The binder, an antibody Fv, covers a surface of a STAS domain-containing protein from a Calditrichota bacterium where β-strands lie beside a helix. Its heavy chain (HC) faces the strands and its light chain (LC) the helix.

Target sequence: MEFSYHQTGEVVQVKICGEVGQENIPELMKQMRLLLTKDFREVVFDLTEVPGITSAMIGKFLMFYKNTAARGIRMRIKGVNKGIYGYFQTLRINELFPVEP

Starting design: VH: DVQLQESGPSLVKPSQTLSLTCSVTGDSISKKRWSWIRKFPGNRLEYMGYVDSEGDTFYNPSLKSRISITRDTSKNQYYLDLNSVTTEDTATYYCANGPGFYWGQGTLVTVSA VL: DIVLTQSPATLSVTPGNSVSLSCRASQSVNEALHWYQQKSHESPRLLIKYADILESGIPSRFSGSGSGTDFTLSINSVETEDFGMYFCQQGYKEPFTFGGGTKLEIK

Computed backbone of the complex, before any changes:
Amino acid sequence: MEFSYHQTGEVVQVKICGEVGQENIPELMKQMRLLLTKDFREVVFDLTEVPGITSAMIGKFLMFYKNTAARGIRMRIKGVNKGIYGYFQTLRINELFPVEP
Amino acid sequence: DVQLQESGPSLVKPSQTLSLTCSVTGDSISKKRWSWIRKFPGNRLEYMGYVDSEGDTFYNPSLKSRISITRDTSKNQYYLDLNSVTTEDTATYYCANGPGFYWGQGTLVTVSA
Amino acid sequence: DIVLTQSPATLSVTPGNSVSLSCRASQSVNEALHWYQQKSHESPRLLIKYADILESGIPSRFSGSGSGTDFTLSINSVETEDFGMYFCQQGYKEPFTFGGGTKLEIK
Repeated sequence: MEFSYHQTGEVVQVKICGEVGQENIPELMKQMRLLLTKDFREVVFDLTEVPGITSAMIGKFLMFYKNTAARGIRMRIKGVNKGIYGYFQTLRINELFPVEP
Repeated sequence: DVQLQESGPSLVKPSQTLSLTCSVTGDSISKKRWSWIRKFPGNRLEYMGYVDSEGDTFYNPSLKSRISITRDTSKNQYYLDLNSVTTEDTATYYCANGPGFYWGQGTLVTVSA
Repeated sequence: DIVLTQSPATLSVTPGNSVSLSCRASQSVNEALHWYQQKSHESPRLLIKYADILESGIPSRFSGSGSGTDFTLSINSVETEDFGMYFCQQGYKEPFTFGGGTKLEIK
């Protein structure tokens, strides 16, 4: 798993690349906490290079959403494949923040 | 596995441009962040800069306008150009992935008349 | 720039004993502190990322701890292959910076 970010003005784009399994969750959590120490108003997660997502990873995105919402930071996800998109719709996560293919 | 290999001259004259190539195998350079790091005599490490997945760069302010990092995604290579070198630029130069998690073998570049 | 101060500069140890290496940052780097080993004529090798996450393939006798400004690399029961240089690096704020290193040598 590669987690990298690029900030332009007040928008941070976060690219996640590769498989994300249970063994990657500790690093994902630390990276998410580090991101919250930065000064921005919107975060965009690019999942174009993510072939699949686990329920544990979805839980971490939900925890992150709660933290960003509490700080008035907008969150959205883009680049999800059809399987991930359907999973987010089934769990109604797309009702909390925008999720785009 | 990802592998990085530096190549270029081992001797550069003062005032010239030091030019190095990093060849990457086992991954696409277009998807990740790639860095140059150097180690001076005496074990001092300096992070020089990076090129990211969008092609945007960061350069250490200590190097100011002397540094340029570019890439050629068709060759899976990225490059360092360091202008107007002096003997103080003598170091071992490393290419690296991300903040420096995986390093190439390094290449010693000596700046001497 | 964020300055990382490593101590001690040199640490002499008998194989089998345990040691701790210190890295102190001039300002908080949160958990963005990484540890590397470098042996003679080799490139640096990642040991620990983000203060306490052991890199795959690194022996479990290595561990890291700390957050903010004070960080420790611990080696439980030092082995002969562990002798060499150890560097910390902060990845919190650009430019990323390295400590001056600790040399681990046989007593």

Numbering is sequential along each chain, and residues without an HC or LC label belong to the target. Every structure and outcome here reflects a computed view of the interface, not a laboratory measurement. Each design is compared with the parent sequence, the best one so far.

The first design combines HC Asp52Thr, at a CDR-H2 residue that hydrogen-bonds to His6, with HC Phe101Val, at a CDR-H3 position lacking steady contact. It is predicted to bind better and becomes the parent sequence. The threonine rests against His6, HC Tyr50 gains packing and a hydrogen bond there, and HC Pro99 reaches Glu2. A closer fit around the histidine may explain the gain, though neither substitution is tested alone.

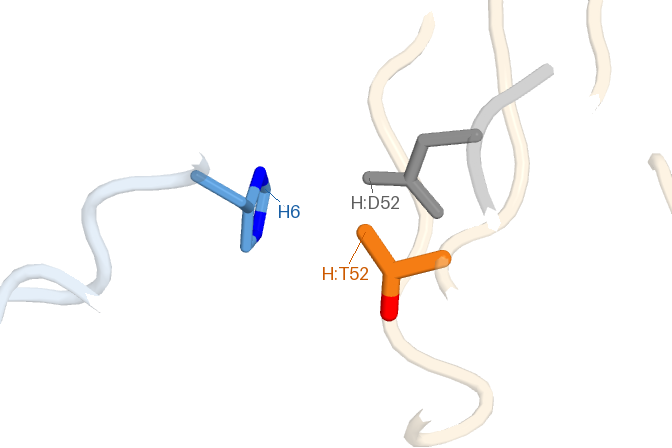
HC Asp52Thr beside His6, with the old side chain gray, the new one orange and the target blue. Only one of the repeated predictions is pictured each time, with dashes for its possible hydrogen bonds; the text goes by what most predictions agree on, which may be fewer bonds.

HC Phe58Leu, at a position with no lasting contact, is paired with LC Tyr50Leu, whose tyrosine lies against Glu27, Gln31 and Leu34 and hydrogen-bonds to Lys30 and Gln31. Predicted binding is far worse, and no reliable pose emerges. Losing the broad ring may weaken the hold on the helix in this background.

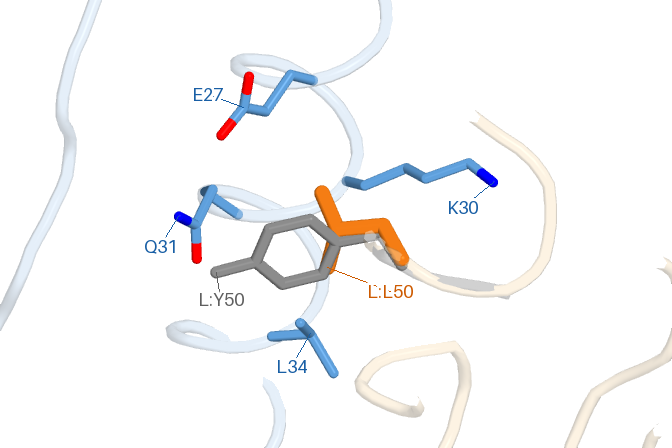
LC Tyr50Leu on the parent pose, with Glu27, Lys30, Gln31 and Leu34.

HC Phe58Leu next accompanies HC Pro99Asn, which replaces the proline touching Glu2. The pair is predicted to be tolerated, without gain, and is not kept. The leucine reaches His6 and the asparagine still meets Glu2, so an added contact need not bring an advantage.

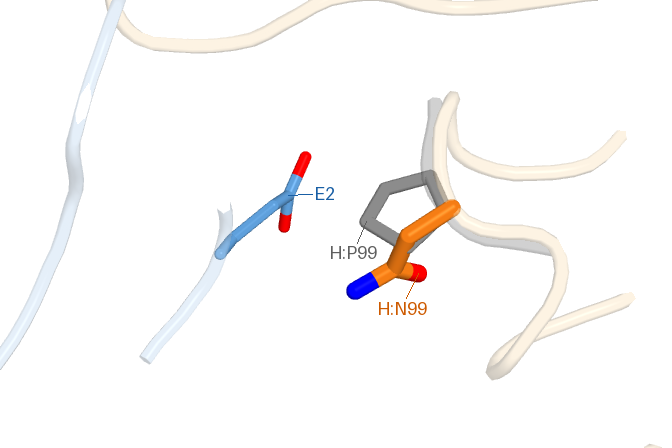
HC Pro99Asn beside Glu2.

HC Lys32Thr replaces a lysine that touches Cys17 and forms a salt bridge with Glu2. It comes with HC Asp56Tyr, against His6, and LC Gly91Tyr, where glycine grazes Tyr5. Together they are predicted to diminish binding sharply, leaving the pose uncertain. The lost charge pair or crowding by the new rings could be responsible.

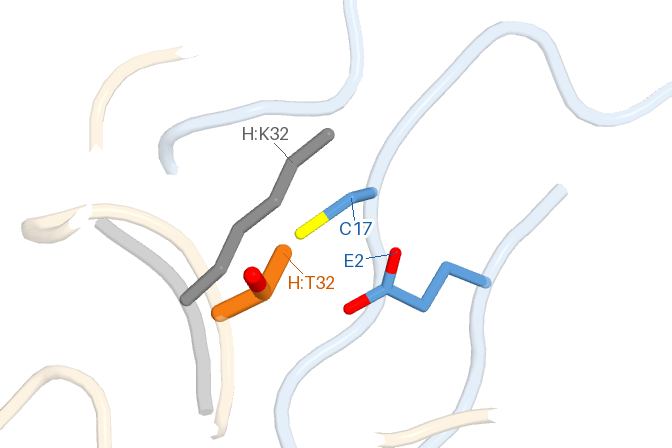
HC Lys32Thr on the parent pose, with Glu2 and Cys17.

Another design joins HC Asp56Tyr, at the His6 contact, to HC Phe58Gly, which removes an unengaged ring, and LC Gly91Val, near Tyr5. This is predicted to be severely damaging. No dependable complex forms, and the cause might be added bulk or a loop loosened by glycine.

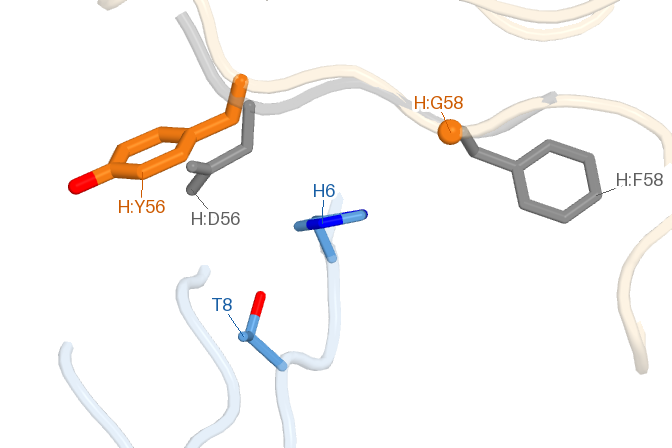
HC Asp56Tyr and HC Phe58Gly on the parent pose, with His6 and Thr8.

LC Asn30Ser and LC Tyr50Asn shorten side chains that both lean on Leu34, the tyrosine also covering Glu27 and Gln31. Predicted binding is about unchanged, and the parent sequence stays. The new residues only brush the helix and LC Ala32 loses Leu34. LC Tyr92 perhaps compensates, gaining contact with Thr37 and a backbone hydrogen bond with Tyr5.

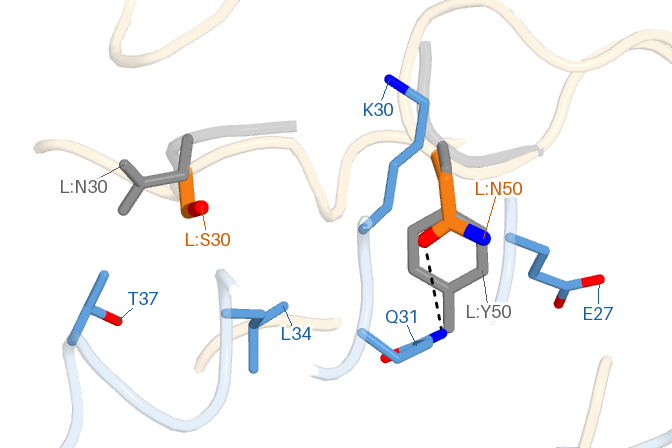
LC Tyr50Asn and LC Asn30Ser with Glu27, Lys30, Gln31, Leu34 and Thr37.

HC Arg33Tyr changes the residue that hydrogen-bonds to the Tyr5 backbone, HC Phe58Trp enlarges a ring without steady contact, and LC Lys49Tyr replaces a framework lysine paired with Glu27. The design is predicted to bind much worse and cannot be placed reliably. Removing positive side chains with specific polar partners is a plausible cause.

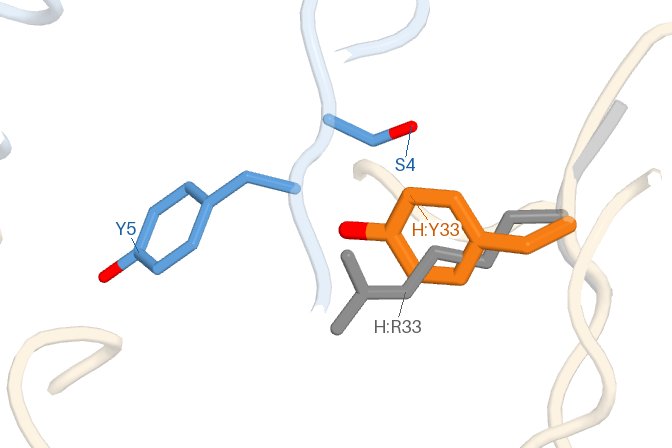
HC Arg33Tyr on the parent pose, with Ser4 and Tyr5.

In CDR-H1, HC Lys31Ile and HC Arg33Trp alter the partners of Glu49 and the Tyr5 backbone, respectively. They are predicted to diminish binding. Isoleucine still touches Glu49 and LC Tyr92 picks up Thr37, but tryptophan lies on Ser4 without the backbone hydrogen bond. Packing seems a poor replacement for that bond, although the lost charge near Glu49 may also matter.

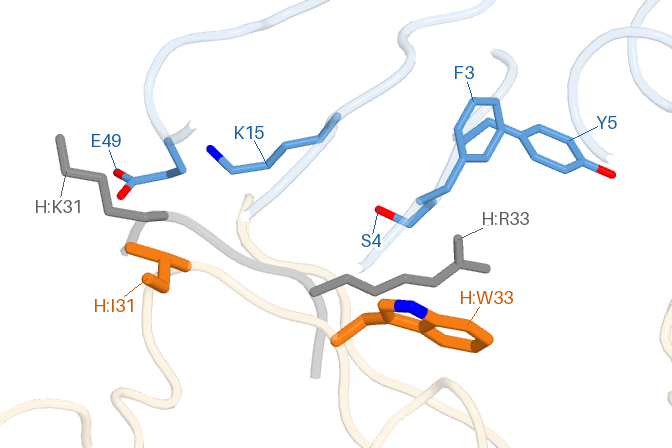
HC Lys31Ile and HC Arg33Trp with Ser4, Tyr5 and Glu49.

LC Ala32Asp, against Leu34, is combined with LC Ile53Met, against Pro26, Glu27 and Lys30. The prediction is for far worse binding, with no settled pose. A carboxylate beside leucine would be costly to bury, and flexible methionine may fit less snugly than isoleucine.

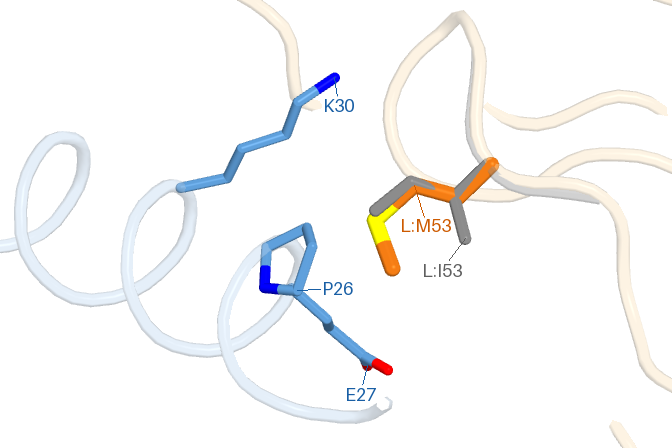
LC Ile53Met on the parent pose, with Pro26, Glu27 and Lys30.

HC Ser53Asn enlarges a serine resting on Lys15, while HC Asn97Val replaces a residue that skims Glu2. The combination is predicted to be very damaging. Neither new residue holds a contact, HC Lys32 loses Cys17, and HC Pro99 loses Glu2, suggesting that the HC loops shift on the strands.

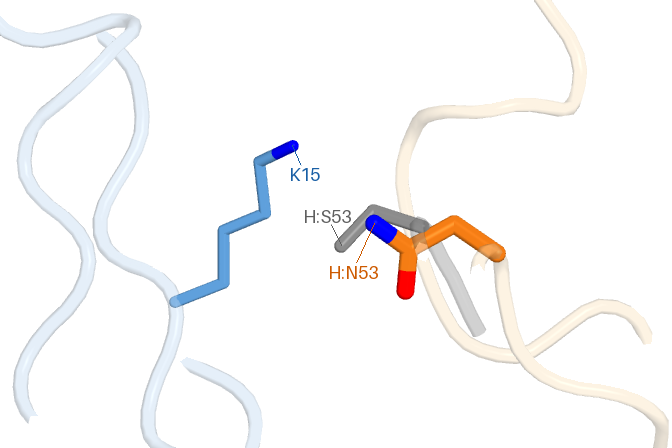
HC Ser53Asn beside Lys15.

HC Arg33Lys, at the Tyr5 backbone contact, is now combined with HC Phe58Leu and LC Tyr50Leu, which replace the unengaged phenylalanine and the tyrosine on the helix. These substitutions are predicted to boost binding, and all are carried forward. Lysine preserves the bond to Tyr5, HC Leu58 meets His6, and LC Leu50 touches Lys30 and Gln31 while retaining the backbone hydrogen bond with Lys30. LC Tyr92 also settles against Thr37.

The same leucines fare far worse alongside arginine, so the lysine makes the difference in this background. Its smaller charged tip may let both chains seat more comfortably, though the contacts alone do not explain so large a reversal.

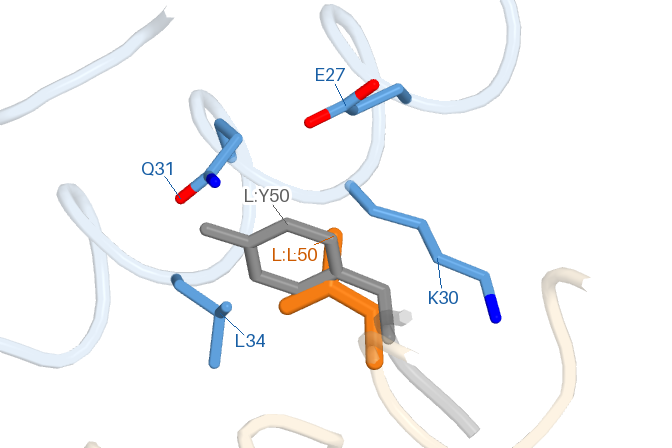
LC Tyr50Leu with Glu27, Lys30, Gln31 and Leu34.

HC Lys31Asp reverses a charge paired with Glu49. Its companion, LC Tyr92Met, removes a tyrosine that lies along Leu34, Thr37 and Lys38 and hydrogen-bonds to the latter two. Binding is predicted to fall steeply, and the pose is unresolved. Repulsion from Glu49 and loss of the ring's contacts could each contribute.

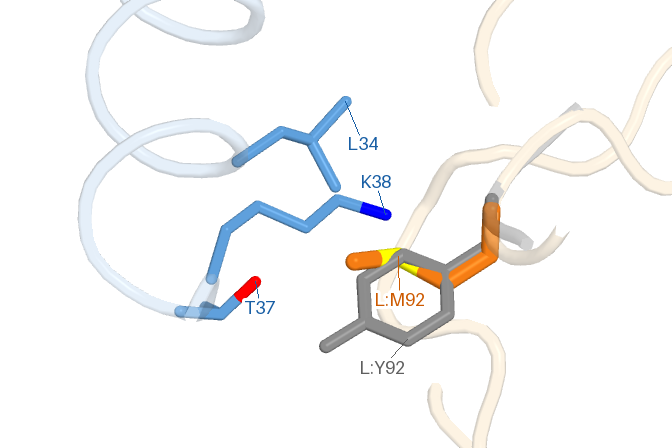
LC Tyr92Met on the parent pose, with Leu34, Thr37 and Lys38.

HC Lys33Arg restores arginine at the Tyr5 backbone, HC Pro99Arg changes a Glu2 contact, and LC Asp52Thr removes a salt bridge to Lys30. This design is predicted to bind far worse, with no trustworthy placement. That fits the earlier result for arginine with the leucines, but the other substitutions may share the cost.

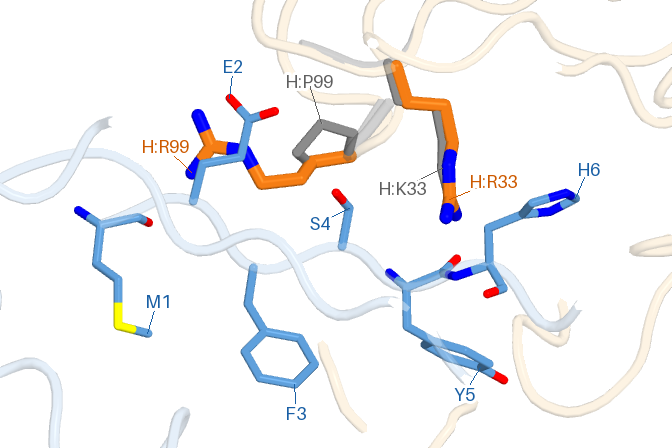
HC Pro99Arg and HC Lys33Arg on the parent pose, with Met1 through His6.

LC Ala32Met lengthens the side chain on Leu34, and LC Leu50Val shortens the one on Lys30 and Gln31. A large loss of binding is predicted, and the complex is poorly defined. Methionine may crowd the helix. Since the small asparagine is tolerated at LC position 50 in another background, any penalty from valine may reflect its branching more than its size.

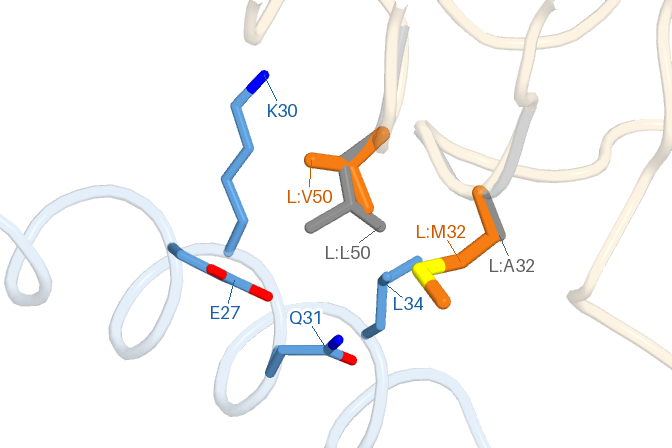
LC Leu50Val and LC Ala32Met on the parent pose, with Glu27, Lys30, Gln31 and Leu34.

HC Thr52Pro and HC Ser53Thr alter the contacts with His6 and Lys15, while LC Gly91Tyr adds a ring where glycine grazes Tyr5. The set is predicted to be damaging. Each position keeps its partner, and HC Glu54 reaches Gln13 as HC Asp56 trades packing on His6 for a backbone hydrogen bond. However, HC Lys32 no longer lies against Glu2 and HC Asp27 approaches it, so charge repulsion may outweigh the gains.

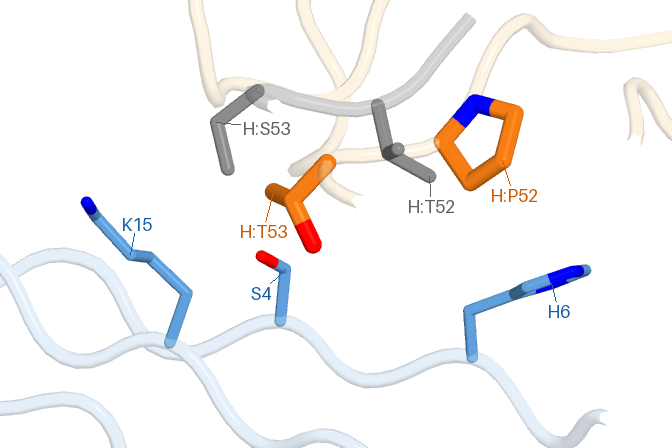
HC Thr52Pro and HC Ser53Thr with Ser4, His6 and Lys15.

HC Asp56His and HC Pro99Tyr put aromatic rings at positions touching His6 and Glu2. They are predicted to diminish binding greatly. Without a credible pose the reason is uncertain, but there may be too little room against the strands.

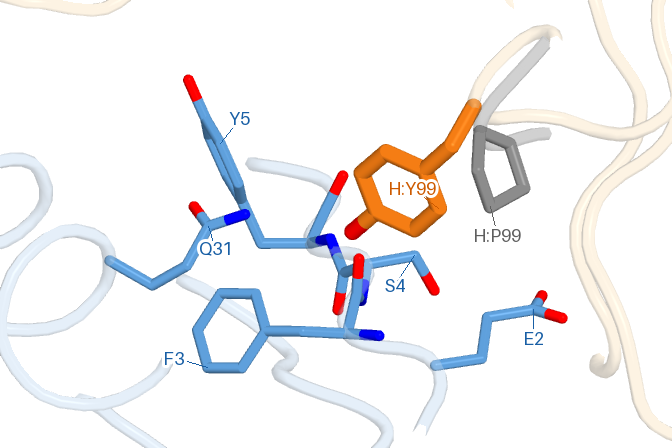
HC Pro99Tyr on the parent pose, with Glu2 through Tyr5 and Gln31.

HC Pro99Asn, at the Glu2 contact, returns with LC Asn30Ile, at a CDR-L1 residue touching Leu34. The pair is predicted to be advantageous and is kept. HC Asn99 stays on Glu2, while LC Ile30 spans Leu34 and Thr37. Wider nonpolar packing is a plausible reason, although isoleucine is never tested alone.

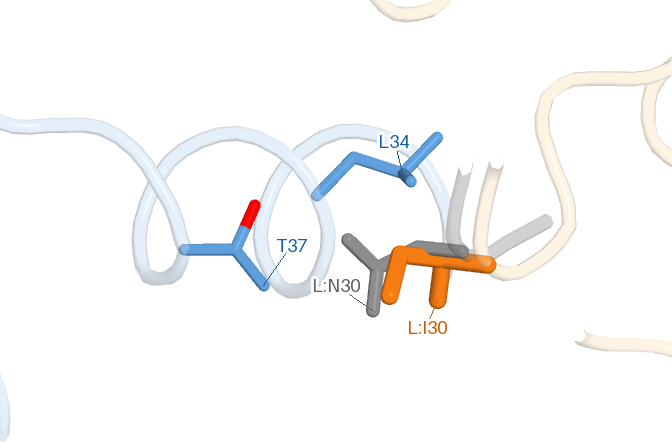
LC Asn30Ile with Leu34 and Thr37.

This design is the best overall and is predicted to bind far better than the start. It carries Arg33Lys, Asp52Thr, Phe58Leu, Pro99Asn and Phe101Val in the HC, and Asn30Ile and Tyr50Leu in the LC.

Final design: VH: DVQLQESGPSLVKPSQTLSLTCSVTGDSISKKKWSWIRKFPGNRLEYMGYVTSEGDTLYNPSLKSRISITRDTSKNQYYLDLNSVTTEDTATYYCANGNGVYWGQGTLVTVSA VL: DIVLTQSPATLSVTPGNSVSLSCRASQSVIEALHWYQQKSHESPRLLIKLADILESGIPSRFSGSGSGTDFTLSINSVETEDFGMYFCQQGYKEPFTFGGGTKLEIK

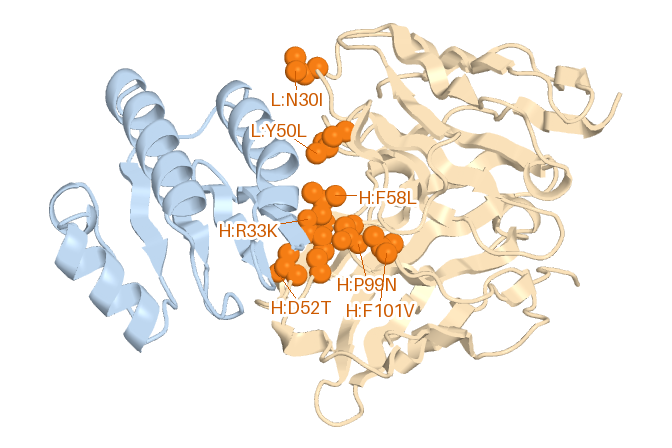
The final complex, with the target pale blue, the binder pale orange and side chains that differ from the start as orange spheres.

Along the strands, the predictions favor lysines at HC positions 31 to 33, which pair with Glu49 and Glu2 and hydrogen-bond to the Tyr5 backbone. They also favor surrounding His6 with HC Tyr50, HC Thr52, HC Asp56 and HC Leu58, with compact residues at HC positions 53 and 99 facing Lys15 and Glu2.

On the helix, the preferred design matches charges: LC Lys49 with Glu27, LC Asp52 with Lys30, and LC Glu31 with Lys30 and Arg33. LC Leu50 and LC Ile53 supply nonpolar packing nearby, while LC Ile30, the small LC Ala32 and the aromatic LC Tyr92 cover Leu34.

Designs that break the salt bridges, put rings at HC positions 33 or 56, or add bulk at HC position 99 or LC positions 32 or 91 are all predicted to bind worse. Because the substitutions come in groups, these preferences apply most safely to combinations, and a pair that is disfavored in one background can belong to a better design in another.